Biochemist: A valine on a target strand stands out, with the nanobody pairing with its backbone and packing around it. The target is bacterial demethylmenaquinone methyltransferase: MDIVLVIPEDSIILDLGTGHGLVLIKFASKISSEGHVTGIDVWKNRDQSNNSFKSKQQLLQEKNLENRSDLKTADMIELPFENKKYDFVTASMAIHNIKPKQNRYKALDEATRVLKTEGLLIILDTGNHKKEYLSYLIALGYRIKYAKTYGIIGWWTGPWMSSYAIIAEKNYDMIEKGYLIIWFNKSFFPSKIRTF

The starting nanobody, numbered sequentially like the target, is: QVKLEESGGGSVQTGGSLRLTCAASGRSFSRYLMGWFRQAPGKEREFVSGIYRTGSTFGYADSVKGRFTISRDNAKNTVDLQMNSLKPEDTAIYYCAADFYFIETPDYTVIDYWGQGTQVTVSS

Backbone model:
Amino acid sequence: MDIVLVIPEDSIILDLGTGHGLVLIKFASKISSEGHVTGIDVWKNRDQSNNSFKSKQQLLQEKNLENRSDLKTADMIELPFENKKYDFVTASMAIHNIKPKQNRYKALDEATRVLKTEGLLIILDTGNHKKEYLSYLIALGYRIKYAKTYGIIGWWTGPWMSSYAIIAEKNYDMIEKGYLIIWFNKSFFPSKIRTF
Amino acid sequence: QVKLEESGGGSVQTGGSLRLTCAASGRSFSRYLMGWFRQAPGKEREFVSGIYRTGSTFGYADSVKGRFTISRDNAKNTVDLQMNSLKPEDTAIYYCAADFYFIETPDYTVIDYWGQGTQVTVSS
């Protein structure tokens, strides 16, 4: 995946399902001490052999990143953060395992809630949920800046090679103006939504 | 939400210098990343240089490194590109660009705000 991001040095970033912290470490190394990256996970299946949370904290300390990053235990369907806190929310290989479908939508709702207006939501994942997420994000009023499937090469090596990327911008006008009502009912004027 | 206007383009002989200026109007200039891109005839648009909100550069294309200098003045809402030791290969339309985030994908550059461009022509 050849997506290159240039972000402001003071960006405030949330990495959902951070796991081994690869995405978290990459962002933390790109920001200054005025920025911050928080990685969250529930730490199941990755913590069986050791204190994975503590070992990840030690890795951040060894790389001198602890002054601009931290790890938290949290479920992405109910984030312990305030509204409009983050410039950037990422979900790398994180959402596809959430069941049932309504919980995947709750995770997207929470990501949207904590994301600032004009902030970016980035999803890098596998499986067959790309269309599901695109439809939902468009209904929420996101502007899709990029969406591509990379799955053609991966079929003979395994289903996880059917990967995709979505980059979506939280548009204050689209969401605040209630474009969702237009999606829901094409034939009426909403009482609190500005016309197109 | 921001309008960008380039100036300072023109014709110059090999070895000459030009200074491009990008003037921004609208709100939030000091919060944007700023950059210069160029497009030579028959070629794809390419990155030239970029500058953080703080005035630190985040890069130069290898072809211009050491010859071009990007700077910004947040009080004047301008970004400059000082181009020295110009070569015929620098002939292009130069575009100013702005966004909160610069995103380069395999297919295209994802940046919201662009100027209309200014022509730079370097003759032999």
């Amino acid at each position: 995946m050849d997506i290159v991001l240039v972000i402001p040095e003071d960006s405030i970033i949330l990495d959902l399902g951070t796991g081994h912290g690869l995405v978290l470490i990459k962002f933390a190394s790109k920001i200054s001490s005025e920025g911050h990256v928080t990685g969250i996970d529930v730490w199941k299946n990755r913590d069986q052999s050791n204190n994975s949370f503590k070992s990840k904290q030690q890795l951040l300390q060894e790389k001198n990143l602890e002054n601009r990053s931290d790890l938290k235990t949290a479920d992405m369907i109910e984030l312990p953060f305030e509204n409009k806190k983050y410039d950037f929310v990422t979900a790398s290989m994180a959402i596809h395992n959430i069941k049932p479908k309504q919980n995947r939508y709750k995770a997207l709702d929470e990501a949207t809630r904590v994301l600032k207006t004009e902030g970016l939501l980035i999803i890098l994942d596998t499986g067959n949920h790309k269309k599901e997420y695109l439809s939902y994000l468009i209904a929420l009023g996101y502007r899709i800046k990029y969406a591509k499937t990379y799955g053609i090469i991966g079929w003979w090596t395994g289903p996880w090679m059917s990967s995709y990327a979505i980059i979506a911008e939280k548009n204050y006008d689209m969401i605040e103006k209630g474009y969702l009502i237009i999606w829901f009912n094409k034939s009426f004027f909403p009482s609190k939504i500005r016309t197109f | 939400q921001v309008k960008l206007e380039e100036s300072g383009g023109g014709s110059v002989q090999t070895g000459g210098s030009l200074r491009l200026t990008c003037a921004a109007s609208g709100r939030s200039f000091s919060r944007y990343l700023m950059g210069w891109f160029r497009q030579a005839p028959g070629k794809e648009r390419e990155f030239v240089s970029g500058i953080y909100r703080t005035g630190s550069t985040f890069g130069y294309a290898d072809s211009v490194k050491g010859r071009f200098t990007i700077s910004r003045d947040n009080a004047k809402n301008t970004v400059d590109l000082q181009m020295n030791s110009l070569k015929p290969e620098d002939t292009a339309i130069y575009y100013c660009a702005a966004d909160f985030y610069f995103i380069e994908t395999p297919d295209y550059t994802v940046i919201d705000y662009w100027g209309q461009g200014t022509q730079v022509t370097v003759s032999s």

How do they meet?

Structural biologist: That is target Val6. The binder's CDR3 loop hydrogen-bonds to its backbone and that of target Val4, while CDR2 meets target Glu9 and Asp10. All structures and binding changes here are computed, not measured.

Biochemist: Each round builds on the best so far, the working design. What does binder Phe100 to Leu do?

Structural biologist: Computed binding goes up, and the swap stays. In CDR3, phenylalanine only grazes target Pro8 and Glu118, whereas leucine settles against Glu118. The smaller side chain may fit more easily, although binder Leu33 loses contact with Pro8.

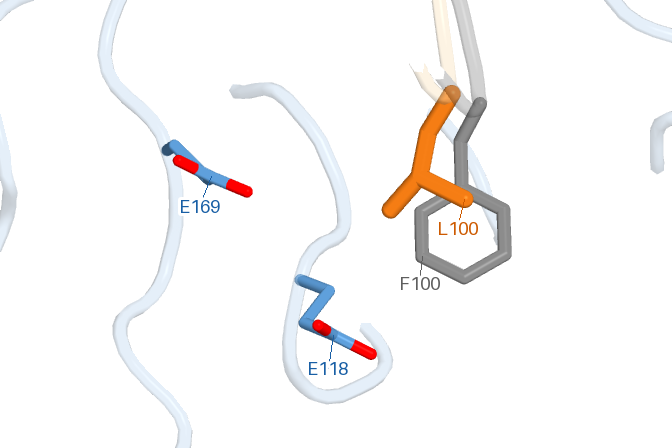
Phe100 to Leu, with the old side chain gray, the new one orange, and target Glu118 and Glu169 blue. The close-ups each come from a single predicted structure, whose polar contacts are dashed; the text counts only contacts that most of the models share.

Biochemist: And Tyr52 to His, Leu100 to Arg and Glu104 to Ile?

Structural biologist: A predicted gain, so all three carry forward. Arg100 still rests against target Glu118 and adds salt bridges to it and Glu169, plausibly outweighing repulsion from target Arg143. His52 keeps the packing against target Glu9, which gains a hydrogen bond from binder Ser56. Ile104 preserves the backbone bond to target Val4. No swap can take sole credit.

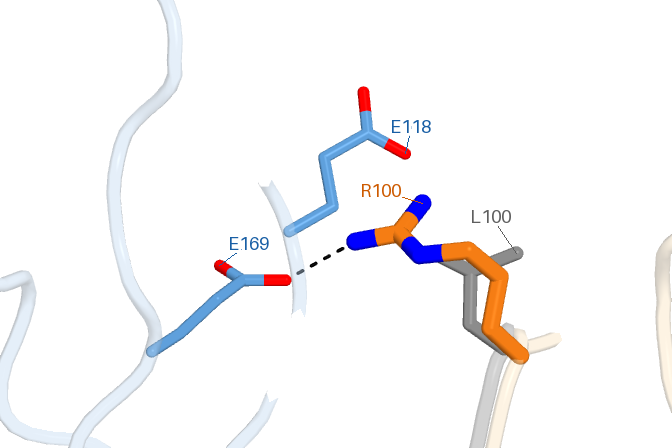
Leu100 to Arg beside target Glu118 and Glu169.

Biochemist: What about His52 to Tyr, Ile103 to Tyr and Pro106 to Ala?

Structural biologist: They are predicted to destabilize the complex greatly and are dropped. Tyr52 adds contact with target Val6, while Ala106 largely lets go of target Asp2. Tyr103 keeps isoleucine's contact with target Ile167 and reaches Ile3, Leu5, Tyr146 and Tyr150. These richer contacts don't explain the loss.

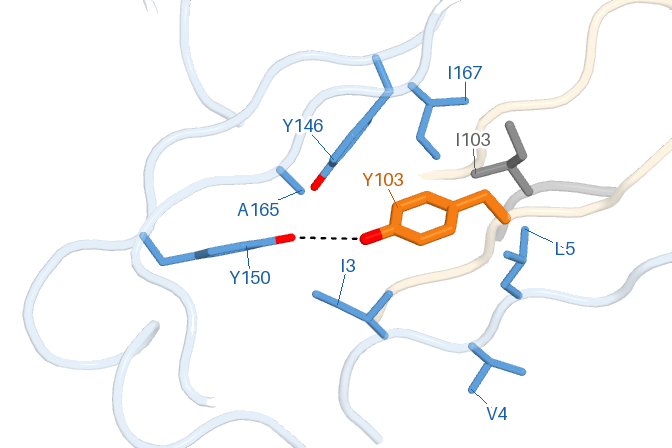
Ile103 to Tyr among target Ile3, Leu5, Tyr146, Tyr150 and Ile167.

Biochemist: Thr54 to Ser, Phe58 to Trp and Ile111 to Ala?

Structural biologist: These are predicted to stabilize the complex and join the working design. In CDR2, Ser54 retains the hydrogen bond to target Glu9, and Trp58 may cover target Val6 better with its broader ring. Binder position 111 has no lasting target contact either way. The gain comes despite binder Asp107 losing its salt bridge to target Lys148.

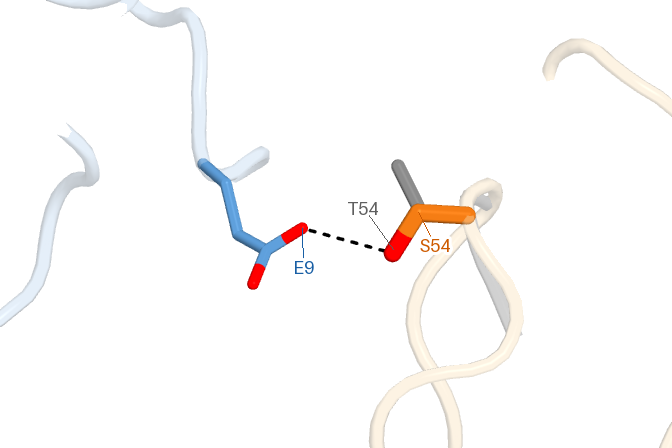
Thr54 to Ser beside target Glu9.

Biochemist: How do Arg31 to Ser, Asp107 to Thr and Tyr108 to Gly fare?

Structural biologist: Computed binding is essentially unchanged, so the working design stands. Binder positions 31, in CDR1, and 107 hold no steady contact before or after. Gly108 gives up packing against target Tyr146, suggesting that contact is dispensable.

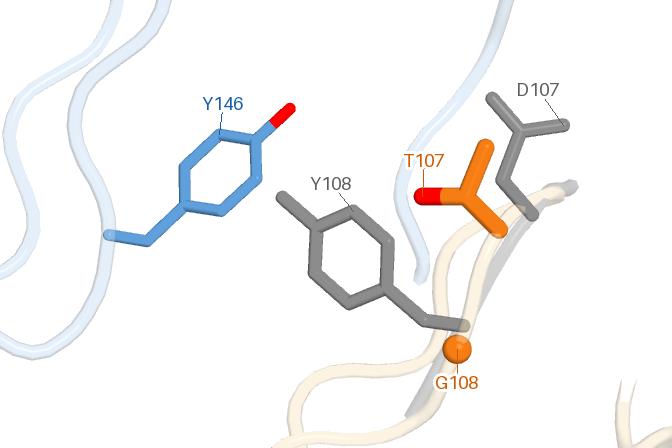
Tyr108 to Gly and Asp107 to Thr, with target Tyr146.

Biochemist: Phe102 to Trp with Pro106 to Leu?

Structural biologist: A large predicted loss, and neither is kept. Trp102 maintains both the backbone bond and the packing at target Val6, while Leu106 loses only a faint touch on target Asp2. The contacts explain little, though added bulk or losing proline's rigidity might disturb the loop.

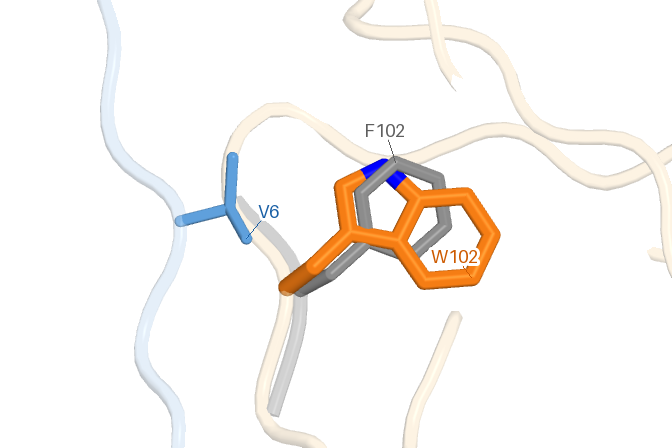
Phe102 to Trp beside target Val6.

Biochemist: What happens with Tyr101 to Trp, Tyr108 to Arg and Asp112 to Phe?

Structural biologist: Computed binding goes down sharply, so they are discarded. Trp101 still lies against target Leu120 but lacks tyrosine's hydrogen bonds to target Lys145 and Glu169. Phe112 forfeits salt bridges to target Arg143 and Lys145, and Arg108 hardly reaches target Tyr146. The lost polar contacts are a likely cause.

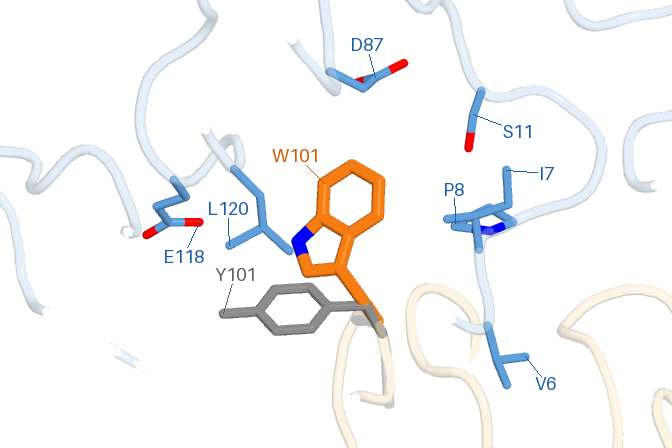
Tyr101 to Trp near target Val6, Pro8, Glu118 and Leu120.

Biochemist: His52 to Lys, Tyr101 to His and Phe102 to Trp?

Structural biologist: This set is predicted to destabilize the complex severely and is left behind. Lys52 and Trp102 keep their respective target partners, Glu9 and Val6. His101 still packs but loses the hydrogen bonds to target Lys145 and Glu169, perhaps because it is shorter. Trp102 also features in an earlier loss, so blame is uncertain.

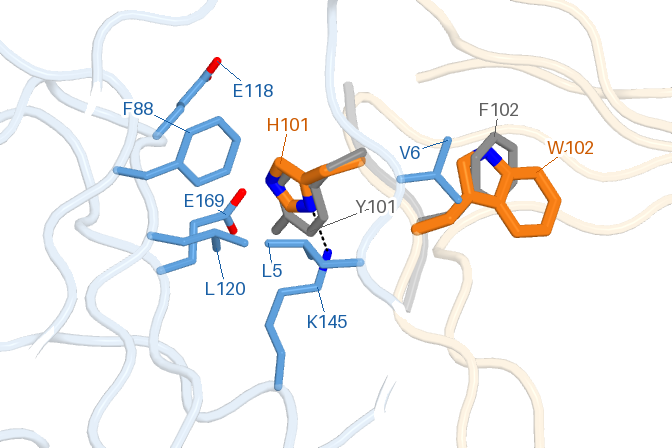
Tyr101 to His and Phe102 to Trp, with target Val6, Leu120, Lys145 and Glu169.

Biochemist: And Ser56 to His, Trp58 to Val and Ile104 to Trp?

Structural biologist: A heavy predicted loss, with nothing retained. The old residues engage target Glu9, Val6 and Val4, respectively. The variant cannot be placed reliably on the target, so its contacts offer no explanation.

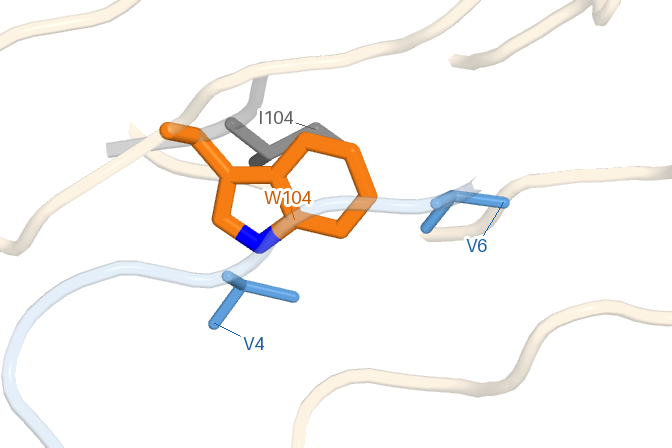
Ile104 to Trp, with target Val4 and Val6.

Biochemist: What of Ser54 to Arg, Ser56 to Lys and Arg100 to Tyr?

Structural biologist: Computed binding goes down, and the working design stays. The serines' hydrogen bonds to target Glu9 give way to salt bridges, Arg54 with target Asp10 and Glu34, and Lys56 with Glu9. Tyr100 finds target Pro8, Asp87 and Phe88 but surrenders the salt bridge to Glu118. The new pairings apparently don't repay what is lost.

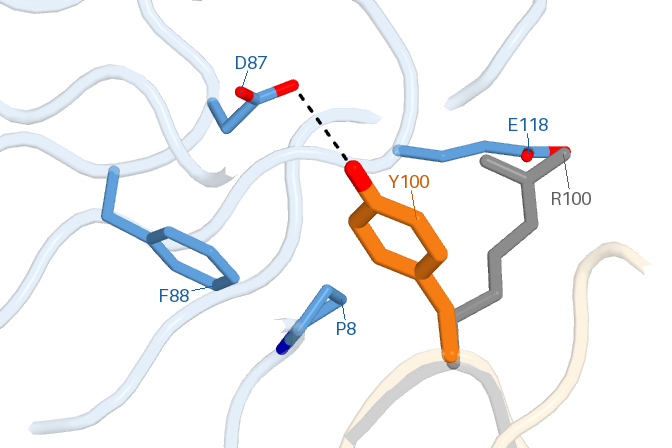
Arg100 to Tyr among target Pro8, Asp87, Phe88 and Glu118.

Biochemist: Arg100 to His, Ile103 to Met and Val110 to Glu?

Structural biologist: Computed binding falls steeply, so none carries forward. Met103 adds contact with target Ile3 and Lys145, and Glu110 turns a glancing contact with that lysine into a salt bridge. However, the shorter, mostly neutral His100 loses the bridge to target Glu118, which may matter more.

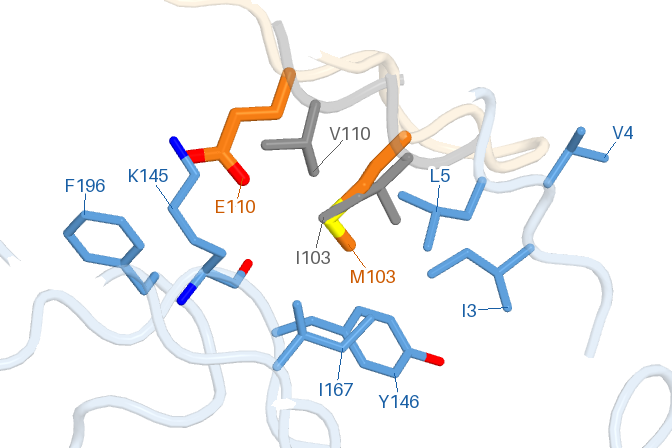
Ile103 to Met and Val110 to Glu, with target Ile3, Lys145, Tyr146 and Ile167.

Biochemist: How about Arg100 to Val with Tyr101 to His?

Structural biologist: The pair brings a predicted loss and is set aside. Val100 cannot form the salt bridge to target Glu118, and His101 drops the hydrogen bonds to target Lys145 and Glu169. Binder Asp99 gains a bridge to that lysine, seemingly too little compensation.

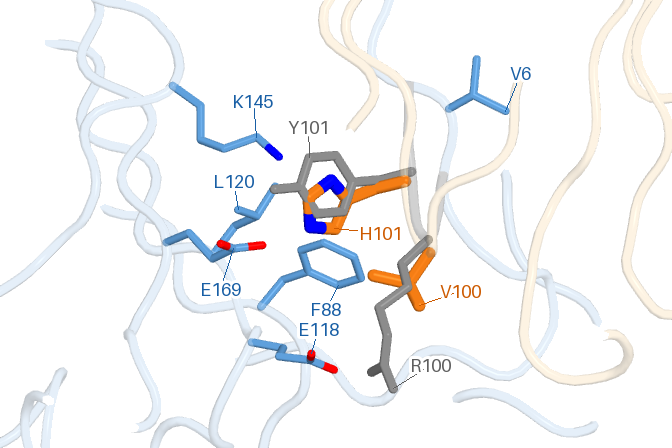
Arg100 to Val and Tyr101 to His, with target Glu118, Leu120, Lys145 and Glu169.

Biochemist: Asp99 to Gly with Tyr108 to Gly?

Structural biologist: Computed binding goes up, and both enter the working design. Asp99's slight contact with target Lys145 disappears, as does Tyr108's packing against target Tyr146. Binder Tyr101 also loses Lys145, while binder Asp107 regains its bridge to target Lys148. Glycine may let CDR3 settle differently, but the contacts alone don't explain the gain.

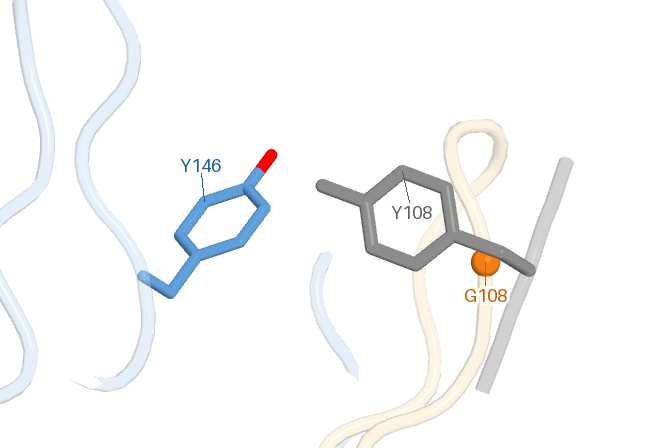
Tyr108 to Gly beside target Tyr146.

Biochemist: What does Ile103 to Phe do alone?

Structural biologist: It is predicted to destabilize the complex, so isoleucine stays. The ring extends beyond target Ile167 to Ile3, Leu5 and Tyr146. Meanwhile, binder Tyr101 loses its hydrogen bond to target Glu169, and binder Thr105 loses target Ile3. A longer reach here may unsettle neighbors, which would also fit the tyrosine and methionine rounds.

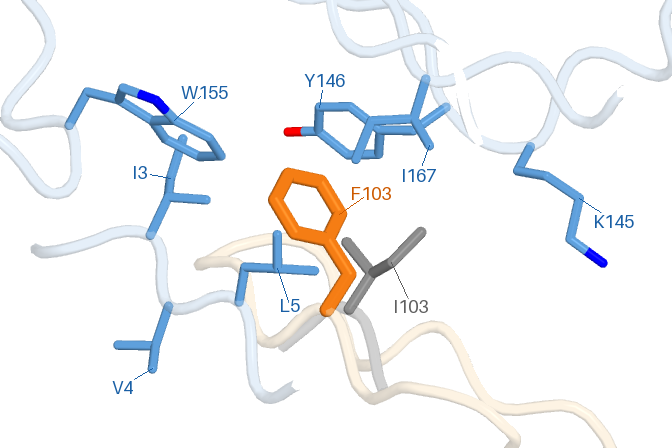
Ile103 to Phe among target Ile3, Leu5, Tyr146 and Ile167.

Biochemist: And Arg100 to Asn, Tyr101 to Asn and Phe102 to Tyr?

Structural biologist: A large predicted loss, so these are dropped. Asn100 loses the salt bridges to target Glu118 and Glu169, and Asn101 gives up firm packing against target Phe88 and Leu120. Tyr102 takes over contacts with Leu120 and Glu169 but abandons its backbone bond to target Val6, suggesting the loop has slipped.

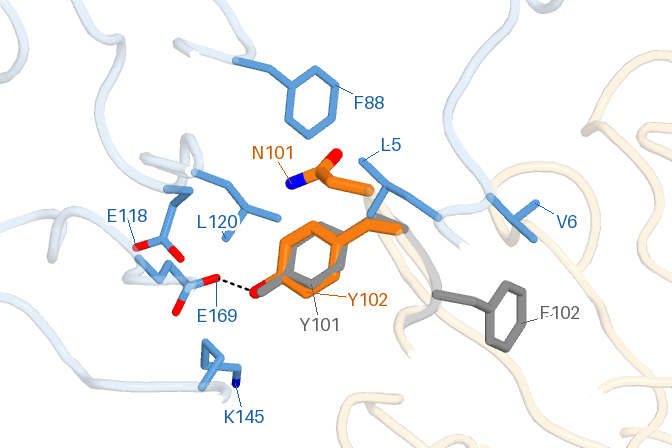
Tyr101 to Asn and Phe102 to Tyr, with target Val6, Phe88, Leu120 and Glu169.

Biochemist: Which design comes out best?

Structural biologist: The one from the double glycine round, with computed binding far above the start. It carries His52, Ser54, Trp58, Gly99, Arg100, Ile104, Gly108 and Ala111: QVKLEESGGGSVQTGGSLRLTCAASGRSFSRYLMGWFRQAPGKEREFVSGIHRSGSTWGYADSVKGRFTISRDNAKNTVDLQMNSLKPEDTAIYYCAAGRYFIITPDGTVADYWGQGTQVTVSS

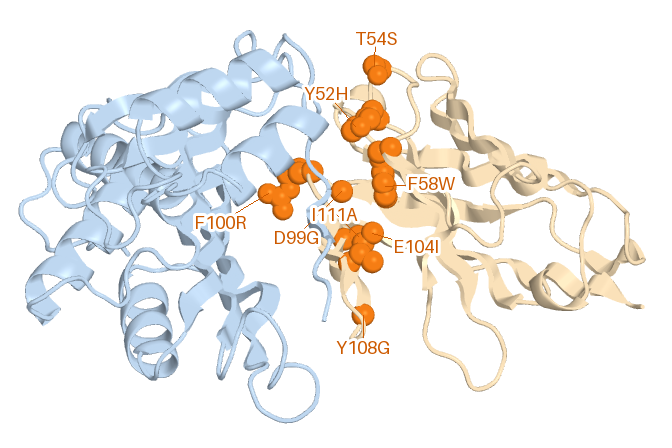
The final complex, with the target pale blue, the binder pale orange, and side chains that differ from the start as orange spheres.

Biochemist: So what does this target want?

Structural biologist: The predictions favor backbone pairing from binder Phe102 and Ile104 to target Val6 and Val4. They favor a long, positive Arg100 facing target Glu118 and Glu169, and Tyr101 offering a ring to target Phe88 and Leu120 and a hydrogen bond to Glu169. Compact, hydrophobic Ile103 suits target Ile167. In CDR2, the favored design places small hydrogen-bonding residues at 54 and 56 beside target Glu9, and an aromatic at 58 over target Val6.

They disfavor a ring at binder position 103 and, less certainly because those swaps come in groups, replacing Arg100, Tyr101 or Phe102. Extra contacts tend to bring no predicted gain when they cost these central ones.